# Reading an antibody interface with a Streptomyces helicase

The target is a Streptomyces helicase, possibly a single domain of it: MGVQPAEAPSAAPAATRATKGPNKAQQAFQRGLAALTQWVEREGVNRPVPRGHSEEITVDGEAEPMVVKLGVWISNTKSRRDRLDAGQLAALAELGMDWAKPVTVPQAAPDNP

The starting binder is an antibody Fv: VH: EVQLVESGGGLVQPGGSLRLSCAASGFDLEFYHMHWVRQAPGKGLEWVGLIFSLVGYTIYDPKFQDRATISADNSKNTAYLQMNSLRAEDTAVYYCARSLANFIAYWGQGTLVTVSS VL: DIQMTQSPSSLSASVGDRVTITCRASRDISNNLNWYQQKPGKAPKVLIYYADKLVEGVPSRFSGSGSGTDYTLTISSLQPEDFATYYCLQSYMLPQTFGQGTKVEIK

Modelled complex:
Amino acid sequence: MGVQPAEAPSAAPAATRATKGPNKAQQAFQRGLAALTQWVEREGVNRPVPRGHSEEITVDGEAEPMVVKLGVWISNTKSRRDRLDAGQLAALAELGMDWAKPVTVPQAAPDNP
Amino acid sequence: EVQLVESGGGLVQPGGSLRLSCAASGFDLEFYHMHWVRQAPGKGLEWVGLIFSLVGYTIYDPKFQDRATISADNSKNTAYLQMNSLRAEDTAVYYCARSLANFIAYWGQGTLVTVSS
Amino acid sequence: DIQMTQSPSSLSASVGDRVTITCRASRDISNNLNWYQQKPGKAPKVLIYYADKLVEGVPSRFSGSGSGTDYTLTISSLQPEDFATYYCLQSYMLPQTFGQGTKVEIK
Repeated sequence: MGVQPAEAPSAAPAATRATKGPNKAQQAFQRGLAALTQWVEREGVNRPVPRGHSEEITVDGEAEPMVVKLGVWISNTKSRRDRLDAGQLAALAELGMDWAKPVTVPQAAPDNP
Repeated sequence: EVQLVESGGGLVQPGGSLRLSCAASGFDLEFYHMHWVRQAPGKGLEWVGLIFSLVGYTIYDPKFQDRATISADNSKNTAYLQMNSLRAEDTAVYYCARSLANFIAYWGQGTLVTVSS
Repeated sequence: DIQMTQSPSSLSASVGDRVTITCRASRDISNNLNWYQQKPGKAPKVLIYYADKLVEGVPSRFSGSGSGTDYTLTISSLQPEDFATYYCLQSYMLPQTFGQGTKVEIK
């Protein structure tokens, strides 16, 4: 039952690099990404997540599965996208979030014999 | 700049194992899907699998599921491919590759594995 | 998983020719179709992503089209540097799958 939306109101501050290992805001973001990964694996990258959809995930070190309100989490994350760093945006883009994708794709570094 | 360098190829006997490394620079590999793709001599490209290490996710083509392991060490910015029970048809150039927004965008130079007695 | 059928397996063409290469997916992949060029001894490089988007710096004679299950790579006026093998890749679902490749040779 439990609803554990990604709780990331303090993830944007510089403190995210103060220690190794993820803080609570990073853990919440990673759980949202894990839920979205599971959705994309099952449904493909272009299938929109329904607004009311919840996704059950398994978290290492937890005996009980965790339920993520994935539709709400995506909406909130999009609304707060200016709080995301470049790595978080890249990770969301990997999972098909159009609003996180780069505008252009540069060519790879030149091949030189 | 984005750079990927594979290593660990060479000659291996049938029944042996390989462990390949993909050293990444210019980006933090944990935020991207990191892929392994192989190509047997004169043949097409074959997707082996990927890791998304930020969330601890790996997936393989079912052909390799029971004998391949993809892993990453984020502190070394390096991805790995382990394959066991090698056969002659595993002879190939093995590429690591980085995605950008869910498609493979950047490739390493590849490392050749030859399985031969 | 999703099978990709690429055709032709090879073709011969002259400089200046228009070349078309097709890929058919075993099910709808919603434009998650990418095109790669590979020259002998080199890693592949991406030309087209999301069916019809050109990677920055790739010559405009390359274009992609299609939707659903059917996709096409077109080279409008073949140049000497375009003799290579071309692959499509679906990135809609896992496992990602390549087409068999199309070798473009000089006539």

The site comprises two helical stretches of the target, around Leu33 and Glu94, and the loops that follow them. The heavy chain covers the helices, the light chain meets the loop around target Val45, and both reach the segment around target Val105. Numbering is sequential along each chain, not by an antibody scheme.

Every structure and outcome here reflects a computed prediction, not a laboratory measurement. Each design is compared with the working design, the best so far, and its substitutions are discarded unless they improve on it.

## Loops facing target Glu94 and its surroundings

Problem: What does heavy-chain p.Phe103Met do in CDR-H3?

Solution: The design is predicted to bind worse. Phenylalanine rests against target Val105, whereas methionine meets Pro106 instead. A flexible side chain may support this segment less well than a ring.

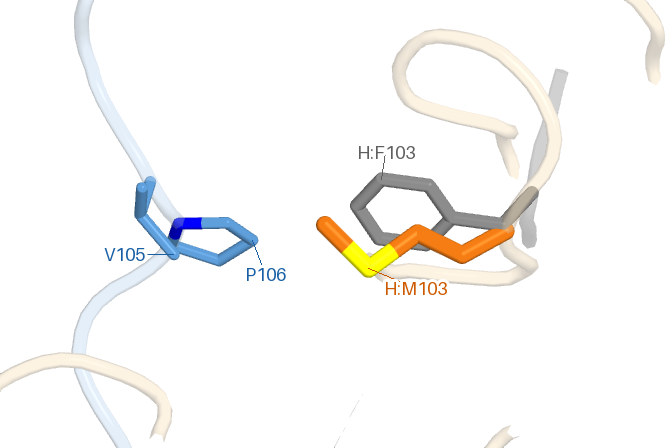
Heavy-chain p.Phe103Met is shown with the old side chain gray, the new one orange, and target Val105 and Pro106 blue. These views use one predicted model apiece and draw its polar contacts as dashes; the description keeps to bonds found in a majority of the models.

Problem: How does heavy-chain p.Ser99Arg fare in the same loop?

Solution: It is far inferior by the score. Serine hydrogen-bonds to target Glu94, but with arginine the antibody cannot be placed reliably. Despite its complementary charge, arginine is probably too large.

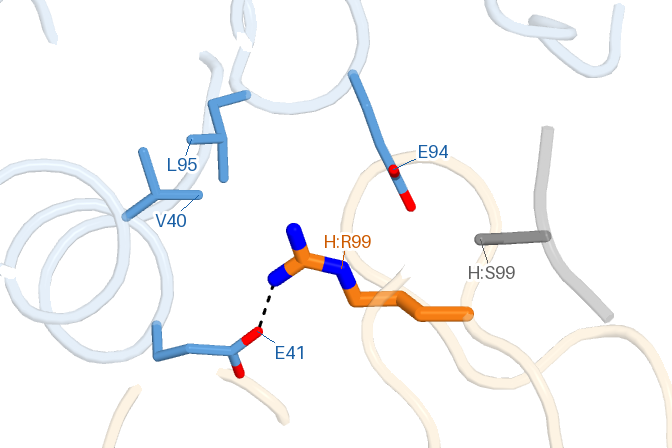
Heavy-chain p.Ser99Arg appears with target Val40, Glu41, Glu94 and Leu95.

Problem: What follows from combining heavy-chain p.Tyr32Met with light-chain p.Ser30Ala and p.Glu56His?

Solution: Predicted binding is much worse. Originally, the tyrosine touches target Ala90 and Glu94, the serine meets Asn46, and the glutamate forms backbone hydrogen bonds with Val105 and Gln107. No dependable arrangement emerges afterward, and this design cannot apportion the blame.

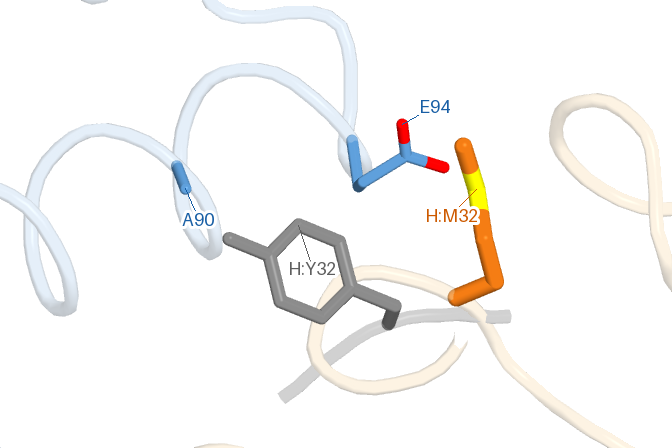
Heavy-chain p.Tyr32Met appears with target Ala90 and Glu94.

## Heavy-chain contacts along the helices

Problem: What is the effect of heavy-chain p.Leu54Glu in CDR-H2?

Solution: The design is predicted to bind far worse. Leucine lies against target Gln30 and Leu33, while glutamate leaves the complex uncertain. Burying a charge beside a hydrophobic residue is likely costly.

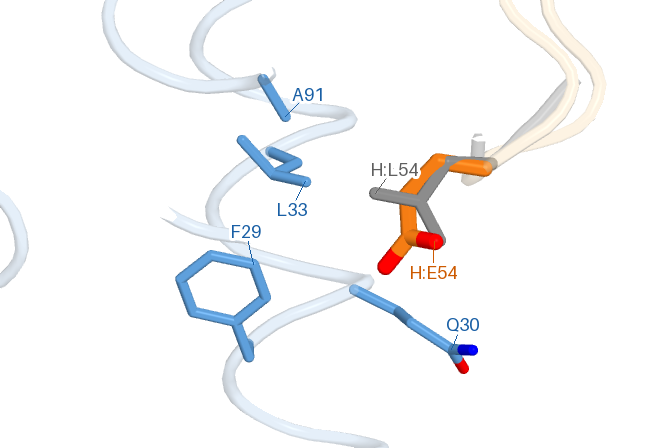
Heavy-chain p.Leu54Glu is drawn with target Phe29, Gln30, Leu33 and Ala91.

Problem: How does heavy-chain p.Leu54His compare with the working design?

Solution: By the score, it is inferior. Histidine keeps both of leucine's partners and adds a backbone hydrogen bond to target Gln30, while contacts appear elsewhere with target Arg42 and Val45. These gains do not explain the decline, though a polar ring may suit the patch poorly.

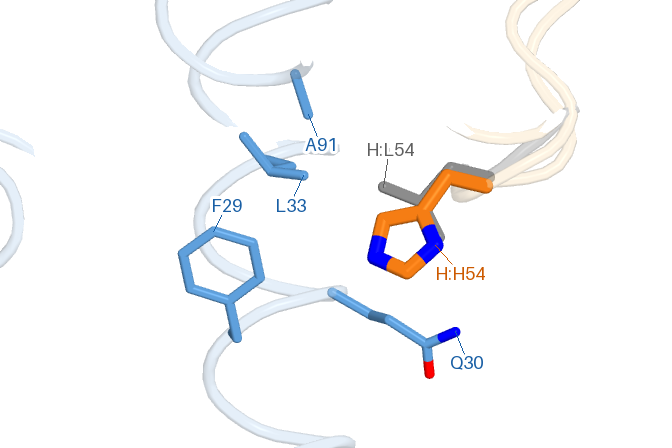
Heavy-chain p.Leu54His is drawn with target Phe29, Gln30, Leu33 and Ala91.

Problem: What happens with heavy-chain p.Leu54Phe?

Solution: Binding is predicted to be worse. The ring additionally reaches target Phe29 and Ala91 and gains a backbone hydrogen bond to Gln30. However, the antibody shifts, rearranging its contacts along target Val105 to Ala108 and losing a backbone bond there. Extra bulk may disturb the wider fit.

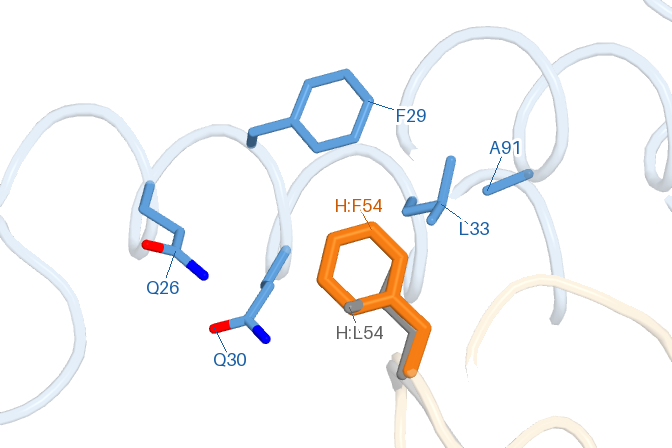
Heavy-chain p.Leu54Phe is drawn with target Gln26, Phe29, Gln30, Leu33 and Ala91.

Problem: In CDR-H1, what does heavy-chain p.Tyr32Val do?

Solution: This design is far inferior by the score. Tyrosine's packing against target Ala90 and Glu94 gives way to an unresolved interface. Valine may be too short to cover that surface.

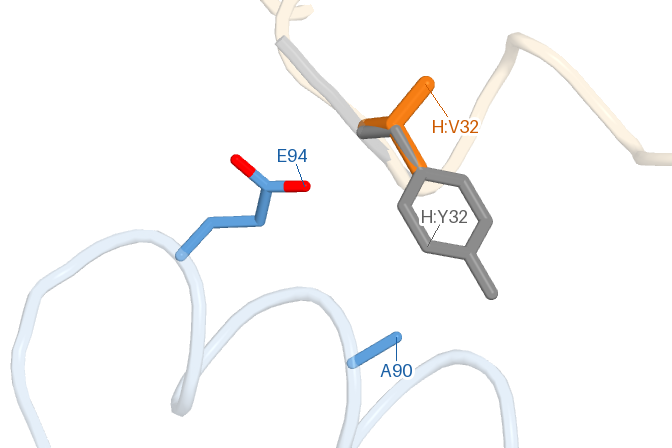
Heavy-chain p.Tyr32Val appears with target Ala90 and Glu94.

Problem: How does heavy-chain p.Tyr32Ser fare?

Solution: It is predicted to bind much worse, with no trustworthy placement. Serine offers a hydroxyl without a ring, suggesting that tyrosine's broad face is what suits target Ala90 and Glu94.

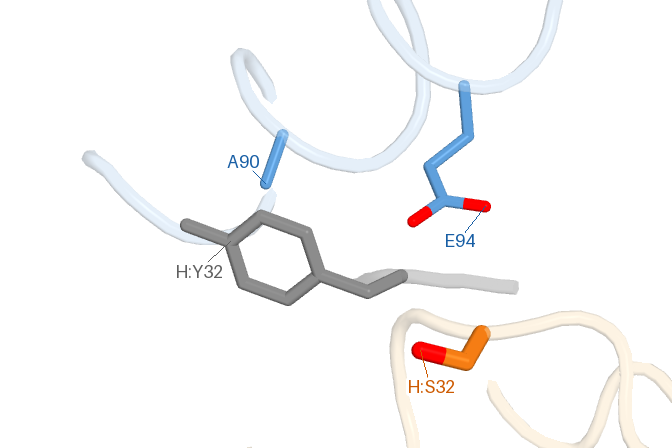
Heavy-chain p.Tyr32Ser appears with target Ala90 and Glu94.

Problem: Back in CDR-H2, what comes of heavy-chain p.Val55Gly?

Solution: Predicted binding worsens sharply. Valine covers target Leu33 and Ala34, whereas glycine only grazes Thr37. The antibody moves, and heavy-chain Tyr57 loses its hydrogen bond to target Glu41. Removing the side chain probably sacrifices packing and loosens the loop.

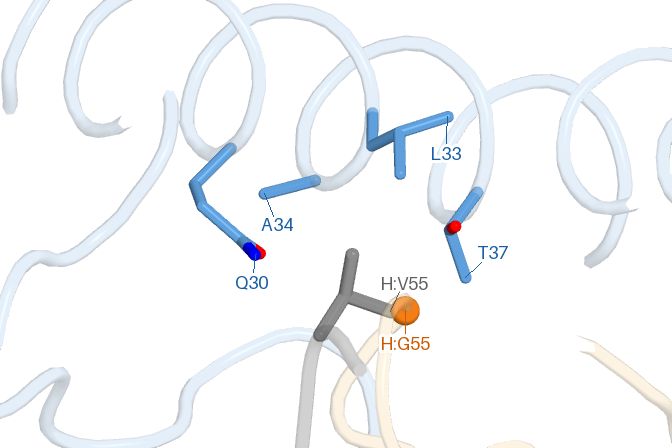
Heavy-chain p.Val55Gly is shown with target Gln30, Leu33, Ala34 and Thr37.

## Around target Glu94 and Ala34

Problem: What does heavy-chain p.Ala101Leu change in CDR-H3?

Solution: The result is far inferior by the score. Leucine retains alanine's contact with target Lys101 but loses its backbone hydrogen bond to Glu94. The binder shifts, and heavy-chain His33 also releases that glutamate. The larger side chain plausibly pushes these partners apart.

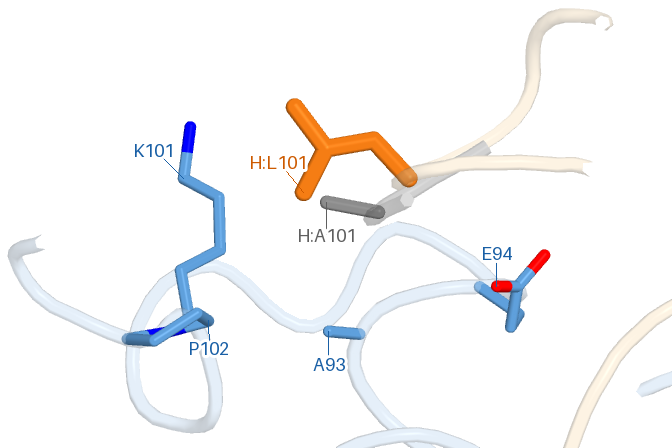
Heavy-chain p.Ala101Leu is shown with target Ala93, Glu94, Lys101 and Pro102.

Problem: What is the outcome of heavy-chain p.Ser99Val?

Solution: The design is predicted to bind far worse, and its orientation is uncertain. Valine cannot reproduce serine's side-chain hydrogen bond to target Glu94, and its branching may crowd the site.

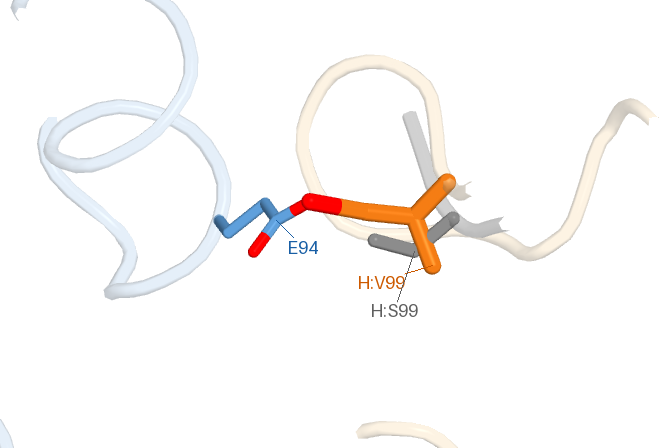
Heavy-chain p.Ser99Val appears with target Glu94.

Problem: How does heavy-chain p.Val55Leu perform?

Solution: It is inferior by the score. Leucine keeps target Leu33 but loses Ala34, and light-chain Ser30 stops packing against target Asn46. Together with glycine's result, this suggests that valine's intermediate size fits best.

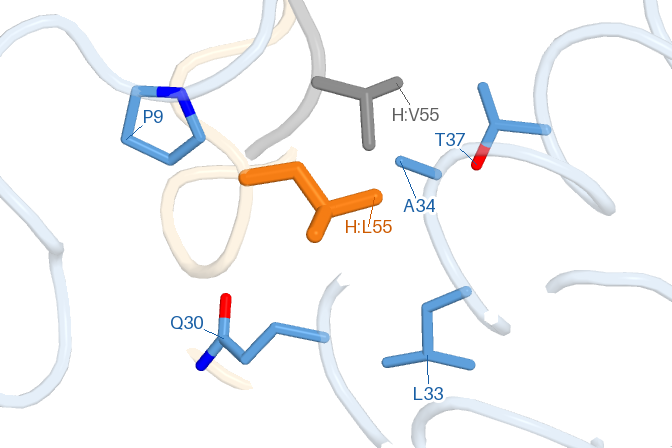
Heavy-chain p.Val55Leu is shown with target Pro9, Gln30, Leu33, Ala34 and Thr37.

Problem: What happens with heavy-chain p.Ser99Thr?

Solution: Predicted binding is far worse. The hydrogen bond to target Glu94 survives, but light-chain Glu56 and Tyr92 lose hydrogen bonds to target Val105 and Glu43, respectively. A hydroxyl is apparently insufficient, and even one extra methyl group may strain the fit.

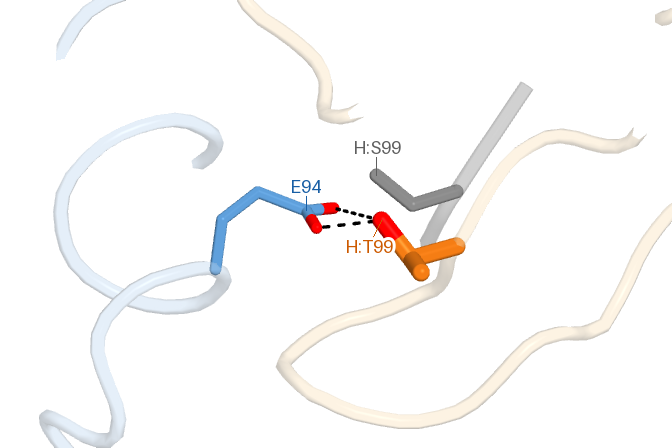
Heavy-chain p.Ser99Thr appears with target Glu94.

## Light-chain and heavy-chain loops across the site

Problem: What does light-chain p.Asn31Asp do in CDR-L1?

Solution: It is superior by the score and enters the working design. Neither residue touches the target consistently. Elsewhere, heavy-chain Asn102 gains a backbone hydrogen bond to target Glu94, while light-chain Tyr50 and Met93 meet target Lys101 and Gly44. The benefit seems indirect, and local contacts do not explain it.

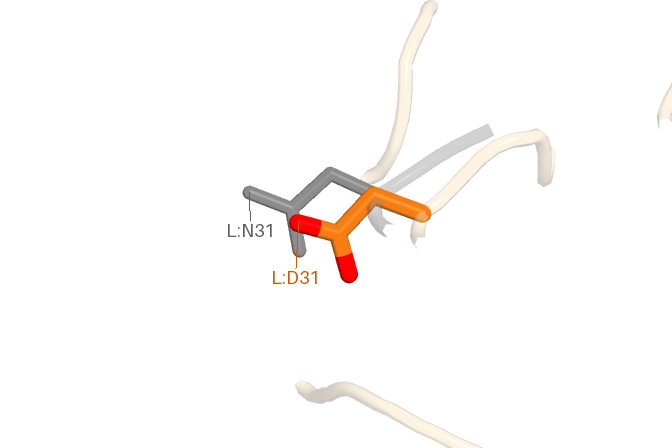
Light-chain p.Asn31Asp is shown with no target residue near enough to draw.

Problem: How does heavy-chain p.Leu54Ile fare on this background?

Solution: The design is predicted to bind better, so isoleucine is carried forward. Leucine's contacts with target Gln30 and Leu33 narrow to Leu33, while heavy-chain Phe52 gains target Glu94. Considering glutamate, histidine and phenylalanine too, this patch seems to prefer a medium-sized aliphatic side chain, with branching refining the fit.

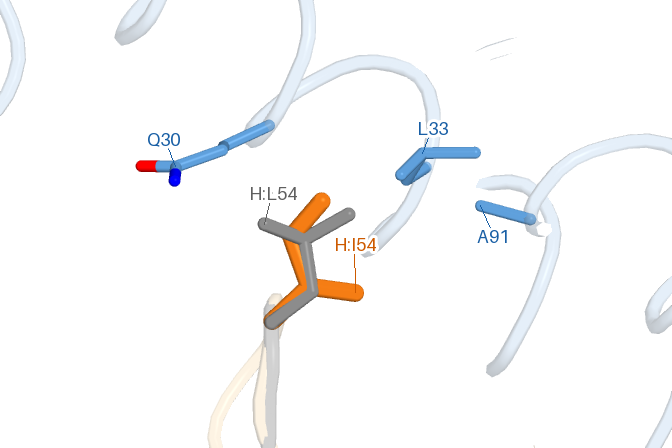
Heavy-chain p.Leu54Ile is drawn with target Gln30, Leu33 and Ala91.

Problem: What follows from combining heavy-chain p.His33Phe and p.Leu100Asp with light-chain p.Pro95Leu?

Solution: The combination is superior by the score, and all three are kept. Heavy-chain Phe33 loses histidine's side-chain hydrogen bond to target Glu94, retains the backbone bond and packing, and adds hydrophobic contact with target Leu95. Heavy-chain Asp100 gives up leucine's contact with target Pro102 and merely brushes Glu94 and Pro106.

Light-chain position 95, in CDR-L3, has no stable target contact before or after, but neighboring light-chain Leu94 now meets target Val40 and Glu41. The recently gained contacts of heavy-chain Phe52 and light-chain Met93 disappear. Better hydrophobic packing may contribute, but no single substitution can be credited.

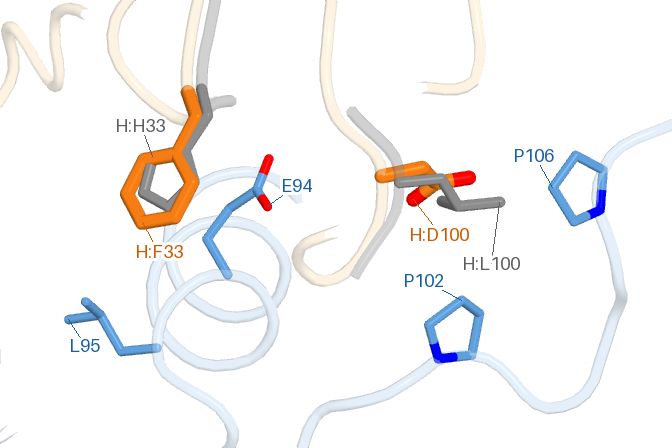
Heavy-chain p.His33Phe and p.Leu100Asp appear with target Glu94, Leu95, Pro102 and Pro106.

## The whole interface

The best design carries heavy-chain p.His33Phe, p.Leu54Ile and p.Leu100Asp with light-chain p.Asn31Asp and p.Pro95Leu. It is predicted to bind far better than the start, through a confidently modelled interface.

Its sequence is: VH: EVQLVESGGGLVQPGGSLRLSCAASGFDLEFYFMHWVRQAPGKGLEWVGLIFSIVGYTIYDPKFQDRATISADNSKNTAYLQMNSLRAEDTAVYYCARSDANFIAYWGQGTLVTVSS VL: DIQMTQSPSSLSASVGDRVTITCRASRDISDNLNWYQQKPGKAPKVLIYYADKLVEGVPSRFSGSGSGTDYTLTISSLQPEDFATYYCLQSYMLLQTFGQGTKVEIK

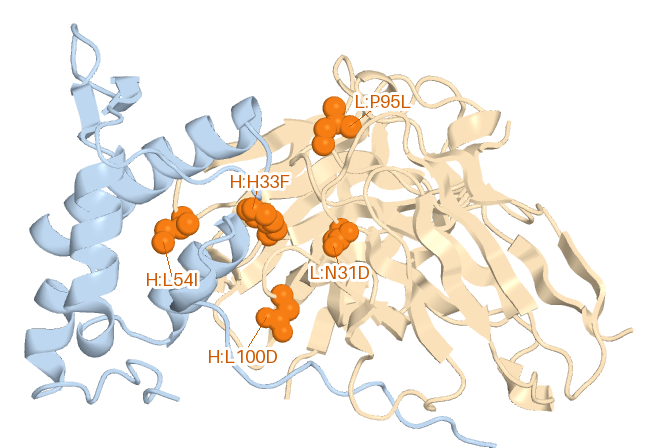
The final complex shows the target in pale blue and the binder in pale orange, with substituted side chains as orange spheres.

The predictions favor a close fit around target Glu94, with a hydrogen bond from heavy-chain Ser99 and backbone hydrogen bonds involving heavy-chain positions 33, 101 and 102. On that chain, they favor small residues at 99 and 101, serine and alanine respectively, and aromatic rings at 32 and 103. Against target Leu33, they favor compact, branched hydrophobes, heavy-chain Ile54 and Val55.

The favored design also retains heavy-chain Tyr57 against target Glu41 and the backbone bonds of light-chain Glu56 and Tyr92 to the target's loops, with aspartate at light-chain 31 outside direct contact. In the heavy chain, the predictions argue against enlarging 99 or 101, removing the ring at 32, resizing 55, or placing an acid or a ring at 54, even when a ring adds contacts.